Minibinder substitutions against a trafficking protein particle complex subunit 11 domain-containing protein

Target sequence: MKNPMVRKFAFHMILAGHRYSKAGQKKHALRCYCQAMQVYKGKGWSLAEDHINFTIGRQSFTLRQLDNAISAFRHILINDSKQTAAQQGAFLREYLYVYKVSHQFYSQ

Starting binder sequence: MSEEEYEEVKQSFLDGAINFITEKLKGYVKAGNSERPYAEAVDFLEEVSPSSAERLKKIYKEILNQ

Predicted structure:
Amino acid sequence: MKNPMVRKFAFHMILAGHRYSKAGQKKHALRCYCQAMQVYKGKGWSLAEDHINFTIGRQSFTLRQLDNAISAFRHILINDSKQTAAQQGAFLREYLYVYKVSHQFYSQ
Amino acid sequence: MSEEEYEEVKQSFLDGAINFITEKLKGYVKAGNSERPYAEAVDFLEEVSPSSAERLKKIYKEILNQ
Repeated sequence: MKNPMVRKFAFHMILAGHRYSKAGQKKHALRCYCQAMQVYKGKGWSLAEDHINFTIGRQSFTLRQLDNAISAFRHILINDSKQTAAQQGAFLREYLYVYKVSHQFYSQ
Repeated sequence: MSEEEYEEVKQSFLDGAINFITEKLKGYVKAGNSERPYAEAVDFLEEVSPSSAERLKKIYKEILNQ
């Protein structure tokens, strides 16, 4: 009972977050995504997890919650650790740019 | 949320998710380790939207042919 209910709840929470995001309610959206991530973390849906973490990171950045943004982007990098060294390098450069923007935003 | 609004929000979210997943899979195909993350993404989509799972399968075949 609990596992099927927990999975359905998590997906509905993601959609509620998406609805909040479309309405400009970014704090509510972020809360929904973070709650859903607790269910999806480590369940073997790595690319869906990465998408949710990217959304969390960008919305956290917009809200000046830079620690949350960095943590979300770090999780994506950890999931990418299985790529080749060349691919890891290219992807790392993309995320360092976002990290730099986040750090400058917070420092400014 | 009405059934119509639910499906609109769901499709809007899944469109963004598929775009994100597609770009990641392109990188994994180039790295030669795409099959497990692909299977995981299809498994997720089959649970929430079988039509979106079929979209991703078509996209993946196109990536492999390039």

All structures and effects described here come from computational prediction and may not reflect real binding.

Trial 1. Consider phenylalanine in place of both Tyr6 and Asp43 of the binder. Tyr6, in the first helix, rests against target His12 and Leu15, while Asp43, in the second, hydrogen-bonds to target Trp45. Relative to the incumbent, here the starting design, predicted affinity is sharply lowered. The variant has no reliable docked position, and the paired substitutions leave the cause open.

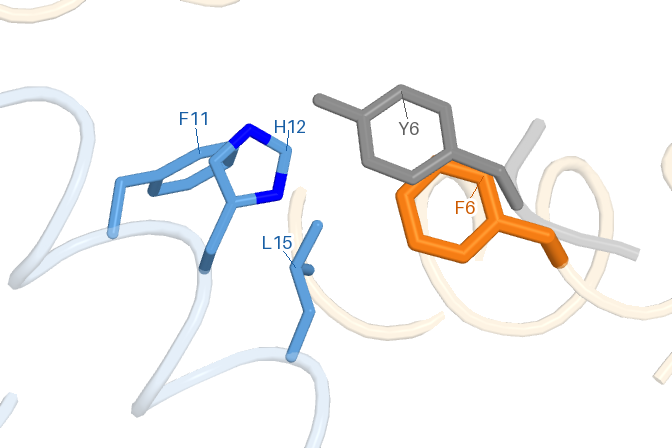
Phenylalanine in place of binder Tyr6 near target Phe11, His12 and Leu15, with the old side chain gray, the new one orange and target residues blue. Dashes in these pictures mark polar contacts in a single prediction; some don't hold up in repeat predictions, and the text doesn't count them.

Trial 2. Leucine goes in place of Phe13, a first-helix residue that lies against target Phe11, Ile14, Leu15, His18 and His51. This likely makes the binder much looser than the incumbent. No dependable complex emerges. Leucine is hydrophobic too, so the site probably needs the breadth of an aromatic ring.

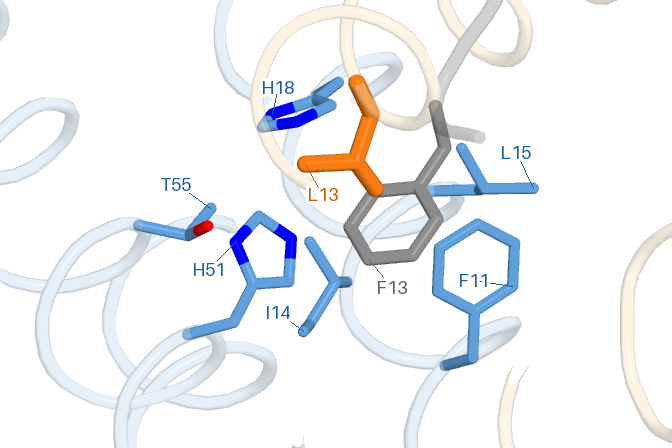
Leucine in place of binder Phe13, with target Phe11, Ile14, Leu15, His18 and His51.

Trial 3. Tryptophan goes in place of Val48, which touches target Phe11 from the second helix. In prediction, the variant looks like neither a better nor a worse binder than the incumbent, and it is not kept. Trp48 reaches target Arg7 and Lys8 as well as Phe11, but binder Phe13 loses touch with Phe11. The gains and the loss may cancel.

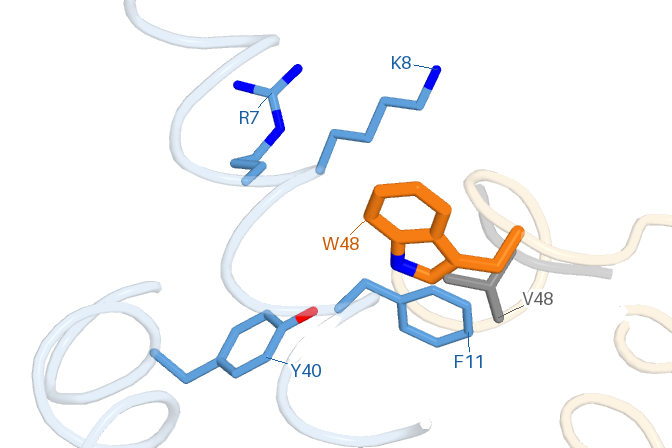
Tryptophan in place of binder Val48, with target Arg7, Lys8, Phe11 and Tyr40.

Trial 4. Proline goes in place of Phe13, whose ring sits among target Phe11, Ile14, Leu15, His18 and His51 and whose backbone hydrogen-bonds to His18. Benchmarked against the incumbent, the variant ranks far lower for predicted binding. Its placement on the target is uncertain. Proline removes the aromatic ring and lacks the amide hydrogen a helix uses, so both packing and fold may suffer.

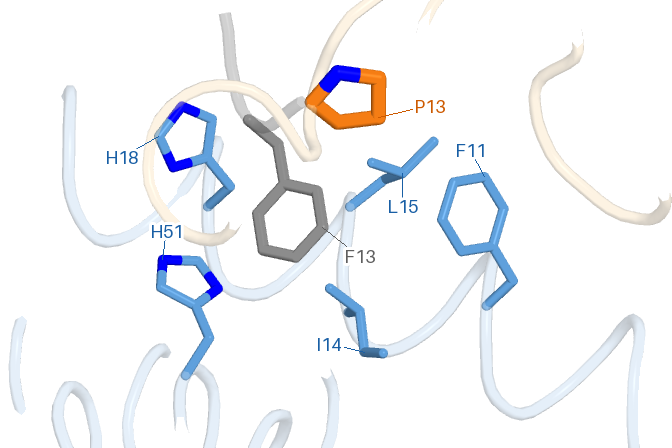
Proline in place of binder Phe13, overlaid on the earlier design's pose, with target Phe11, Ile14, Leu15, His18 and His51.

Trial 5. Phenylalanine goes in place of Asp43 and histidine in place of Phe44. Asp43 hydrogen-bonds to target Trp45, and Phe44 lies against target Trp45 and Ala48. With the incumbent as reference, expected affinity decreases steeply. No convincing binding mode is found. Phe43 is shared with trial 1, which makes it a suspect, but polar histidine may also suit this hydrophobic patch poorly.

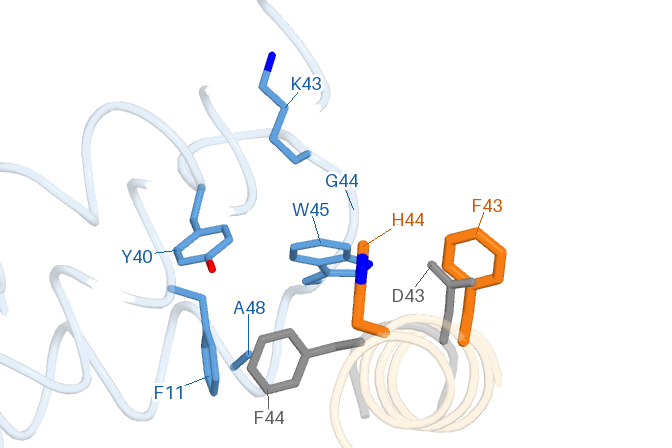
Phenylalanine and histidine in place of binder Asp43 and Phe44, overlaid on the earlier design's pose, with target Phe11, Tyr40, Gly44, Trp45 and Ala48.

Trial 6. Consider tyrosine in place of Phe13, the ring surrounded by target Phe11, Ile14, Leu15, His18 and His51. Relative to the incumbent, predicted affinity is raised, and this variant becomes the incumbent. Tyr13 keeps all those neighbors and adds a hydrogen bond to His51. It seems to preserve the aromatic packing that leucine and proline cannot supply, while its hydroxyl suits the polar edge of the site.

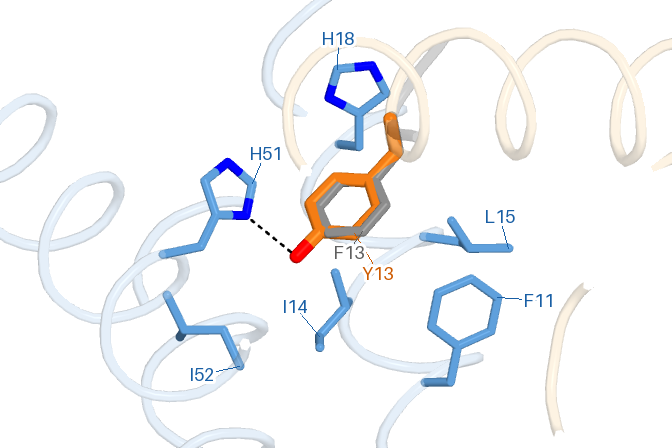
Tyrosine in place of binder Phe13, with target Phe11, Ile14, Leu15, His18, His51 and Ile52.

Trial 7. Glycine goes in place of Ser12 and methionine in place of Ala31, both in the first helix. Ser12 hydrogen-bonds to target His18, and Ala31 touches target Thr84. The pair likely makes the binder looser than the incumbent. Gly12 only grazes His18, and Met31 merely brushes target Gln83 and Thr84. The lost hydrogen bond, glycine's weak helix preference or a poor fit for methionine could each contribute.

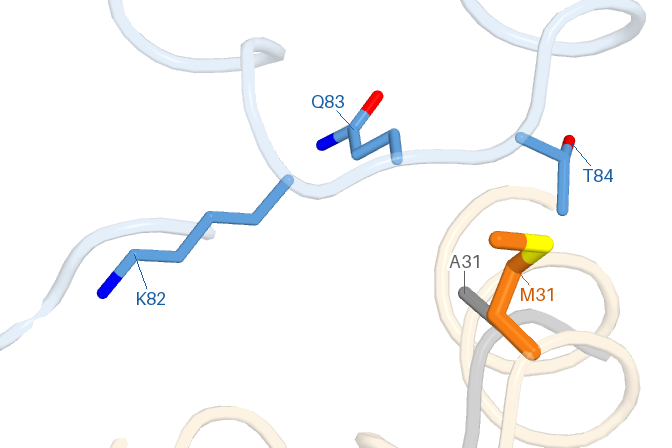
Methionine in place of binder Ala31, with target Lys82, Gln83 and Thr84.

Trial 8. Phenylalanine goes in place of Met1 and leucine in place of Lys24. Terminal Met1 touches target Arg19. Lys24, in the first helix, lies along target Leu47 and Phe91 and forms salt bridges with target Asp50 and Asp80. The modelled variant looks like a worse binder than the incumbent. Phe1 adds contact with target Leu15 and Ala16, and Leu24 stays against Leu47 and Phe91, but the salt bridges are gone. Removing a positive charge beside these aspartates is a plausible cost, though it is not tested alone.

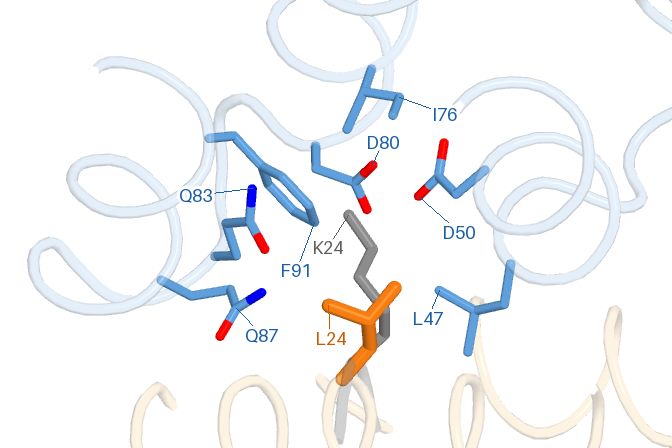
Leucine in place of binder Lys24, with target Leu47, Asp50, Asp80, Gln87 and Phe91.

Trial 9. Leucine goes in place of Ile21 and alanine in place of Glu47. Ile21, in the first helix, touches target Leu47. Glu47, in the second, rests against target Trp45 and forms a salt bridge with target Arg7. Benchmarked against the incumbent, the variant ranks far lower for predicted binding. Leu21 still meets Leu47, whereas Ala47 keeps only an uncharged contact with Arg7, and binder Phe44 parts from target Phe11. The missing charge pair is the more obvious explanation, but Leu21 may share responsibility.

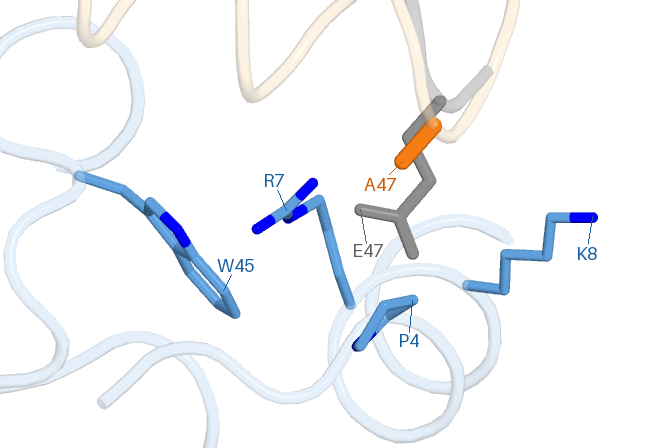
Alanine in place of binder Glu47, with target Pro4, Arg7, Lys8 and Trp45.

Trial 10. Tyrosine goes in place of Ile21 and threonine in place of Ala41. Ile21 sits against target Leu47, which Ala41 just skims from the second helix. With the incumbent as reference, expected affinity increases, and both substitutions are carried forward. Tyr21 spans target Leu47 and Ala48, while Thr41 remains in faint contact with Leu47. Elsewhere, binder Glu23, Lys24 and Tyr28 gain contacts with target Gln87, Gln83 and Asp80, respectively, and binder Asp43 loses its hydrogen bond to target Trp45. The larger side chains may seat the helices better, though their contributions cannot be separated.

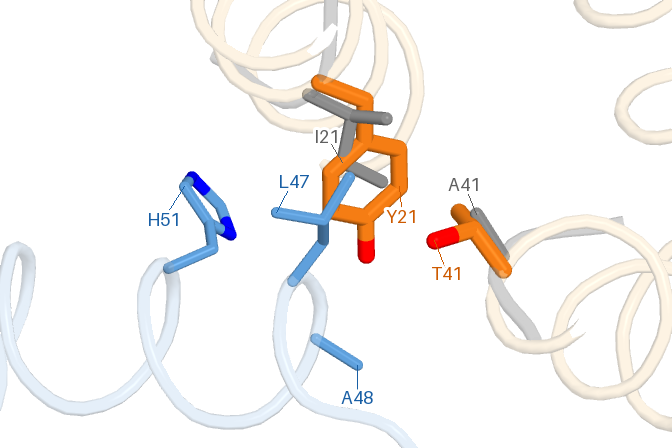
Tyrosine and threonine in place of binder Ile21 and Ala41, with target Leu47, Ala48 and His51.

Trial 11. Consider arginine in place of Lys24 and glutamine in place of Glu40. Lys24 pairs with target Asp50 and Asp80 beside Leu47 and Phe91. Glu40, in the second helix, touches target Gly44 and hydrogen-bonds to target Ser46. Relative to the incumbent, predicted affinity is raised, and this variant takes over. Arg24 keeps the salt bridges, and Gln40 hydrogen-bonds to the Gly44 backbone. Binder Tyr21 now reaches target His51, and binder Tyr28 trades contact with target Asp80 and Lys82 for a hydrogen bond to Gln83. Arginine's broad charged group may suit the aspartates, and glutamine can donate to a backbone carbonyl as glutamate cannot. Either could account for the gain.

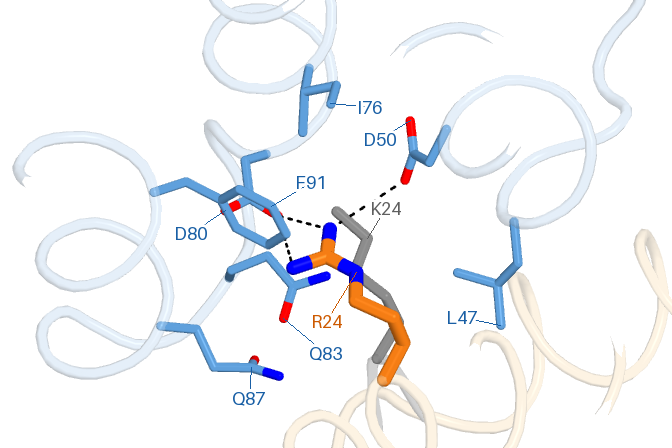
Arginine in place of binder Lys24, with target Leu47, Asp50, Asp80, Gln83 and Phe91.

Trial 12. Proline goes in place of Ser12 and asparagine in place of Gln40. Ser12 hydrogen-bonds to target His18, and Gln40 to the backbone of target Gly44. The pair likely makes the binder looser than the incumbent. Asn40 keeps its bond, but Pro12 has no lasting contact with the target. Binder Tyr6, Tyr13 and Thr41 also each lose a hydrogen bond. As in trial 7, a poor helix former displaces serine, which may unsettle the first helix, although the shorter Asn40 could matter too.

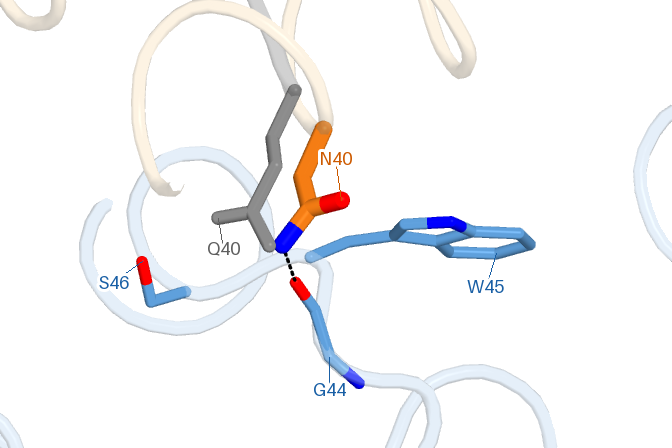
Asparagine in place of binder Gln40, with target Gly44, Trp45 and Ser46.

Trial 13. Leucine goes in place of both Tyr13 and Glu47. Tyr13 fills the site between target Phe11 and His51, and Glu47 pairs with target Arg7. In prediction, the variant looks like a far worse binder than the incumbent. It cannot be placed on the target with confidence. Leu13 alone does similar damage in trial 2, so this says little about Leu47 in the binder.

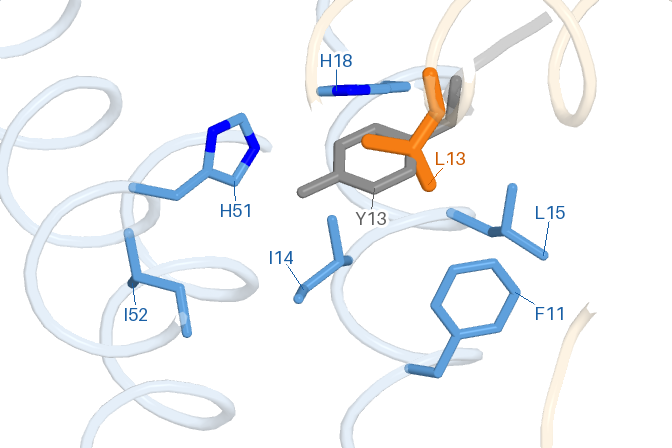
Leucine in place of binder Tyr13, with target Phe11, Ile14, Leu15, His18, His51 and Ile52.

Trial 14. Phenylalanine goes in place of Tyr6 and glutamate in place of Asp43. Tyr6 touches target Leu15 and hydrogen-bonds to target His12, while Asp43 now forms salt bridges with target Lys2 and Arg7. Benchmarked against the incumbent, the variant ranks about equally for predicted binding and is not kept. Phe6 stays against His12 and Leu15 without the hydrogen bond, and Glu43 only brushes target Trp45. The lost polar contacts appear dispensable here, which points further toward Phe43 as the problem in trial 1.

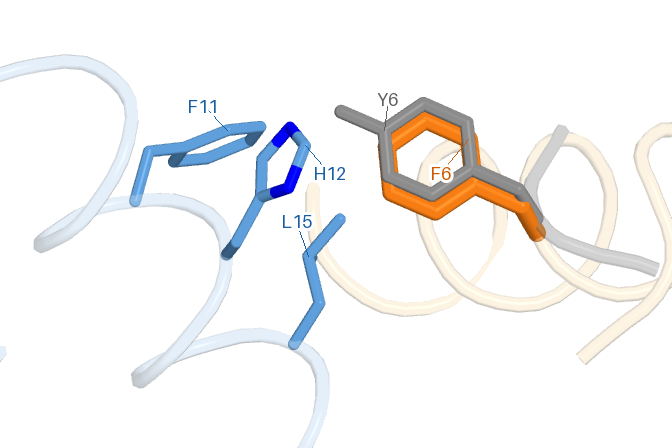
Phenylalanine in place of binder Tyr6, with target Phe11, His12 and Leu15.

Trial 15. Leucine goes in place of Ala17, which lightly touches target His51 from the first helix. With the incumbent as reference, expected affinity decreases steeply. Leu17 presses against His51, but binder Tyr21 loses that residue, Tyr13 loses its backbone hydrogen bond to target His18, and Gln40 leaves target Ser46. The added bulk probably crowds a closely fitted spot and shifts its neighbors.

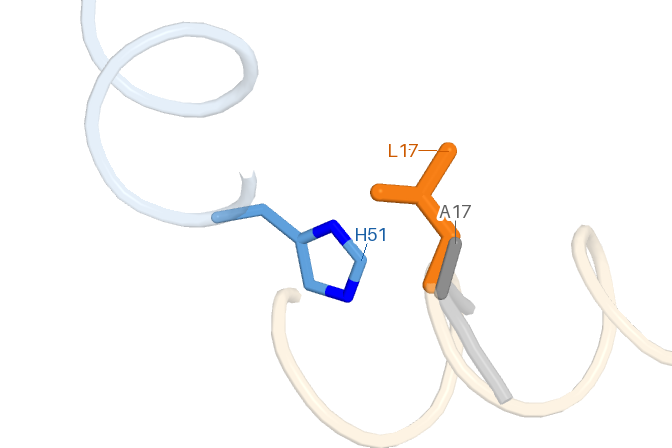
Leucine in place of binder Ala17, with target His51.

Trial 16. Consider tryptophan in place of Phe20, which lies against target Asp50, His51 and Phe54 from the first helix. Relative to the incumbent, predicted affinity is neither appreciably raised nor lowered, and the incumbent stays. Trp20 meets the same residues, while binder Tyr13, Asp43 and Phe44 each shed a contact. The larger ring apparently fits but finds nothing further to engage.

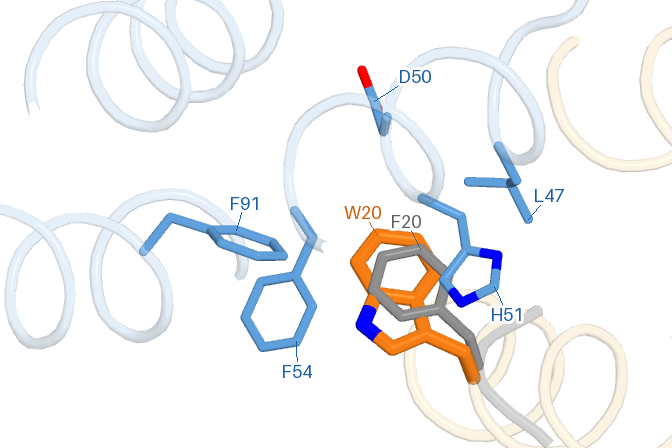
Tryptophan in place of binder Phe20, with target Leu47, Asp50, His51, Phe54 and Phe91.

The best design overall is the variant from trial 11, carrying Tyr13, Tyr21, Arg24, Gln40 and Thr41. It ranks far above the start for predicted binding, and its interface is modelled with confidence.

Final binder sequence: MSEEEYEEVKQSYLDGAINFYTERLKGYVKAGNSERPYAQTVDFLEEVSPSSAERLKKIYKEILNQ

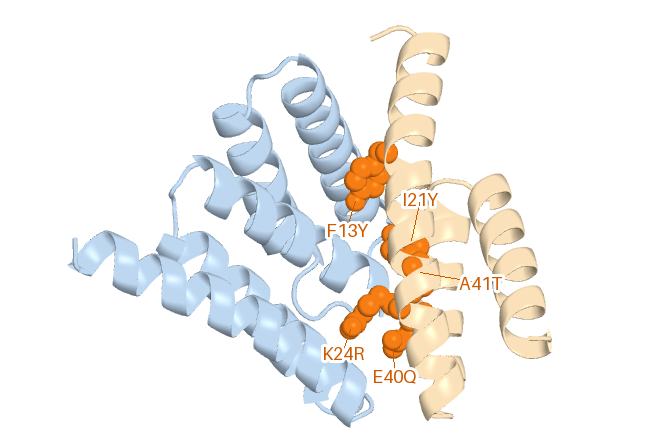
The whole final complex, with the target pale blue, the binder pale orange and side chains that differ from the start as orange spheres.

Against this target, the predictions most clearly favor an aromatic ring at binder position 13, preferably tyrosine, among target Phe11, Ile14, Leu15, His18 and His51. They also favor a small residue at 17, next to His51. Either phenylalanine or tryptophan serves at 20, against target Phe54, and added bulk at 48 brings no benefit.

The remaining preferences rest on paired substitutions and are less certain. Target Leu47 appears well covered by binder Tyr21 and Thr41. The predictions favor a positive charge at 24 facing target Asp50 and Asp80, glutamate at 47 facing target Arg7, serine at 12 beside target His18, and glutamine at 40 beside the target Gly44 backbone. Binder Phe44 is best retained against target Phe11 and Trp45.

They disfavor leucine or proline at 13 and leucine at 17. More tentatively, they argue against glycine or proline at 12, phenylalanine at 43, and removing the charge at 24 or 47.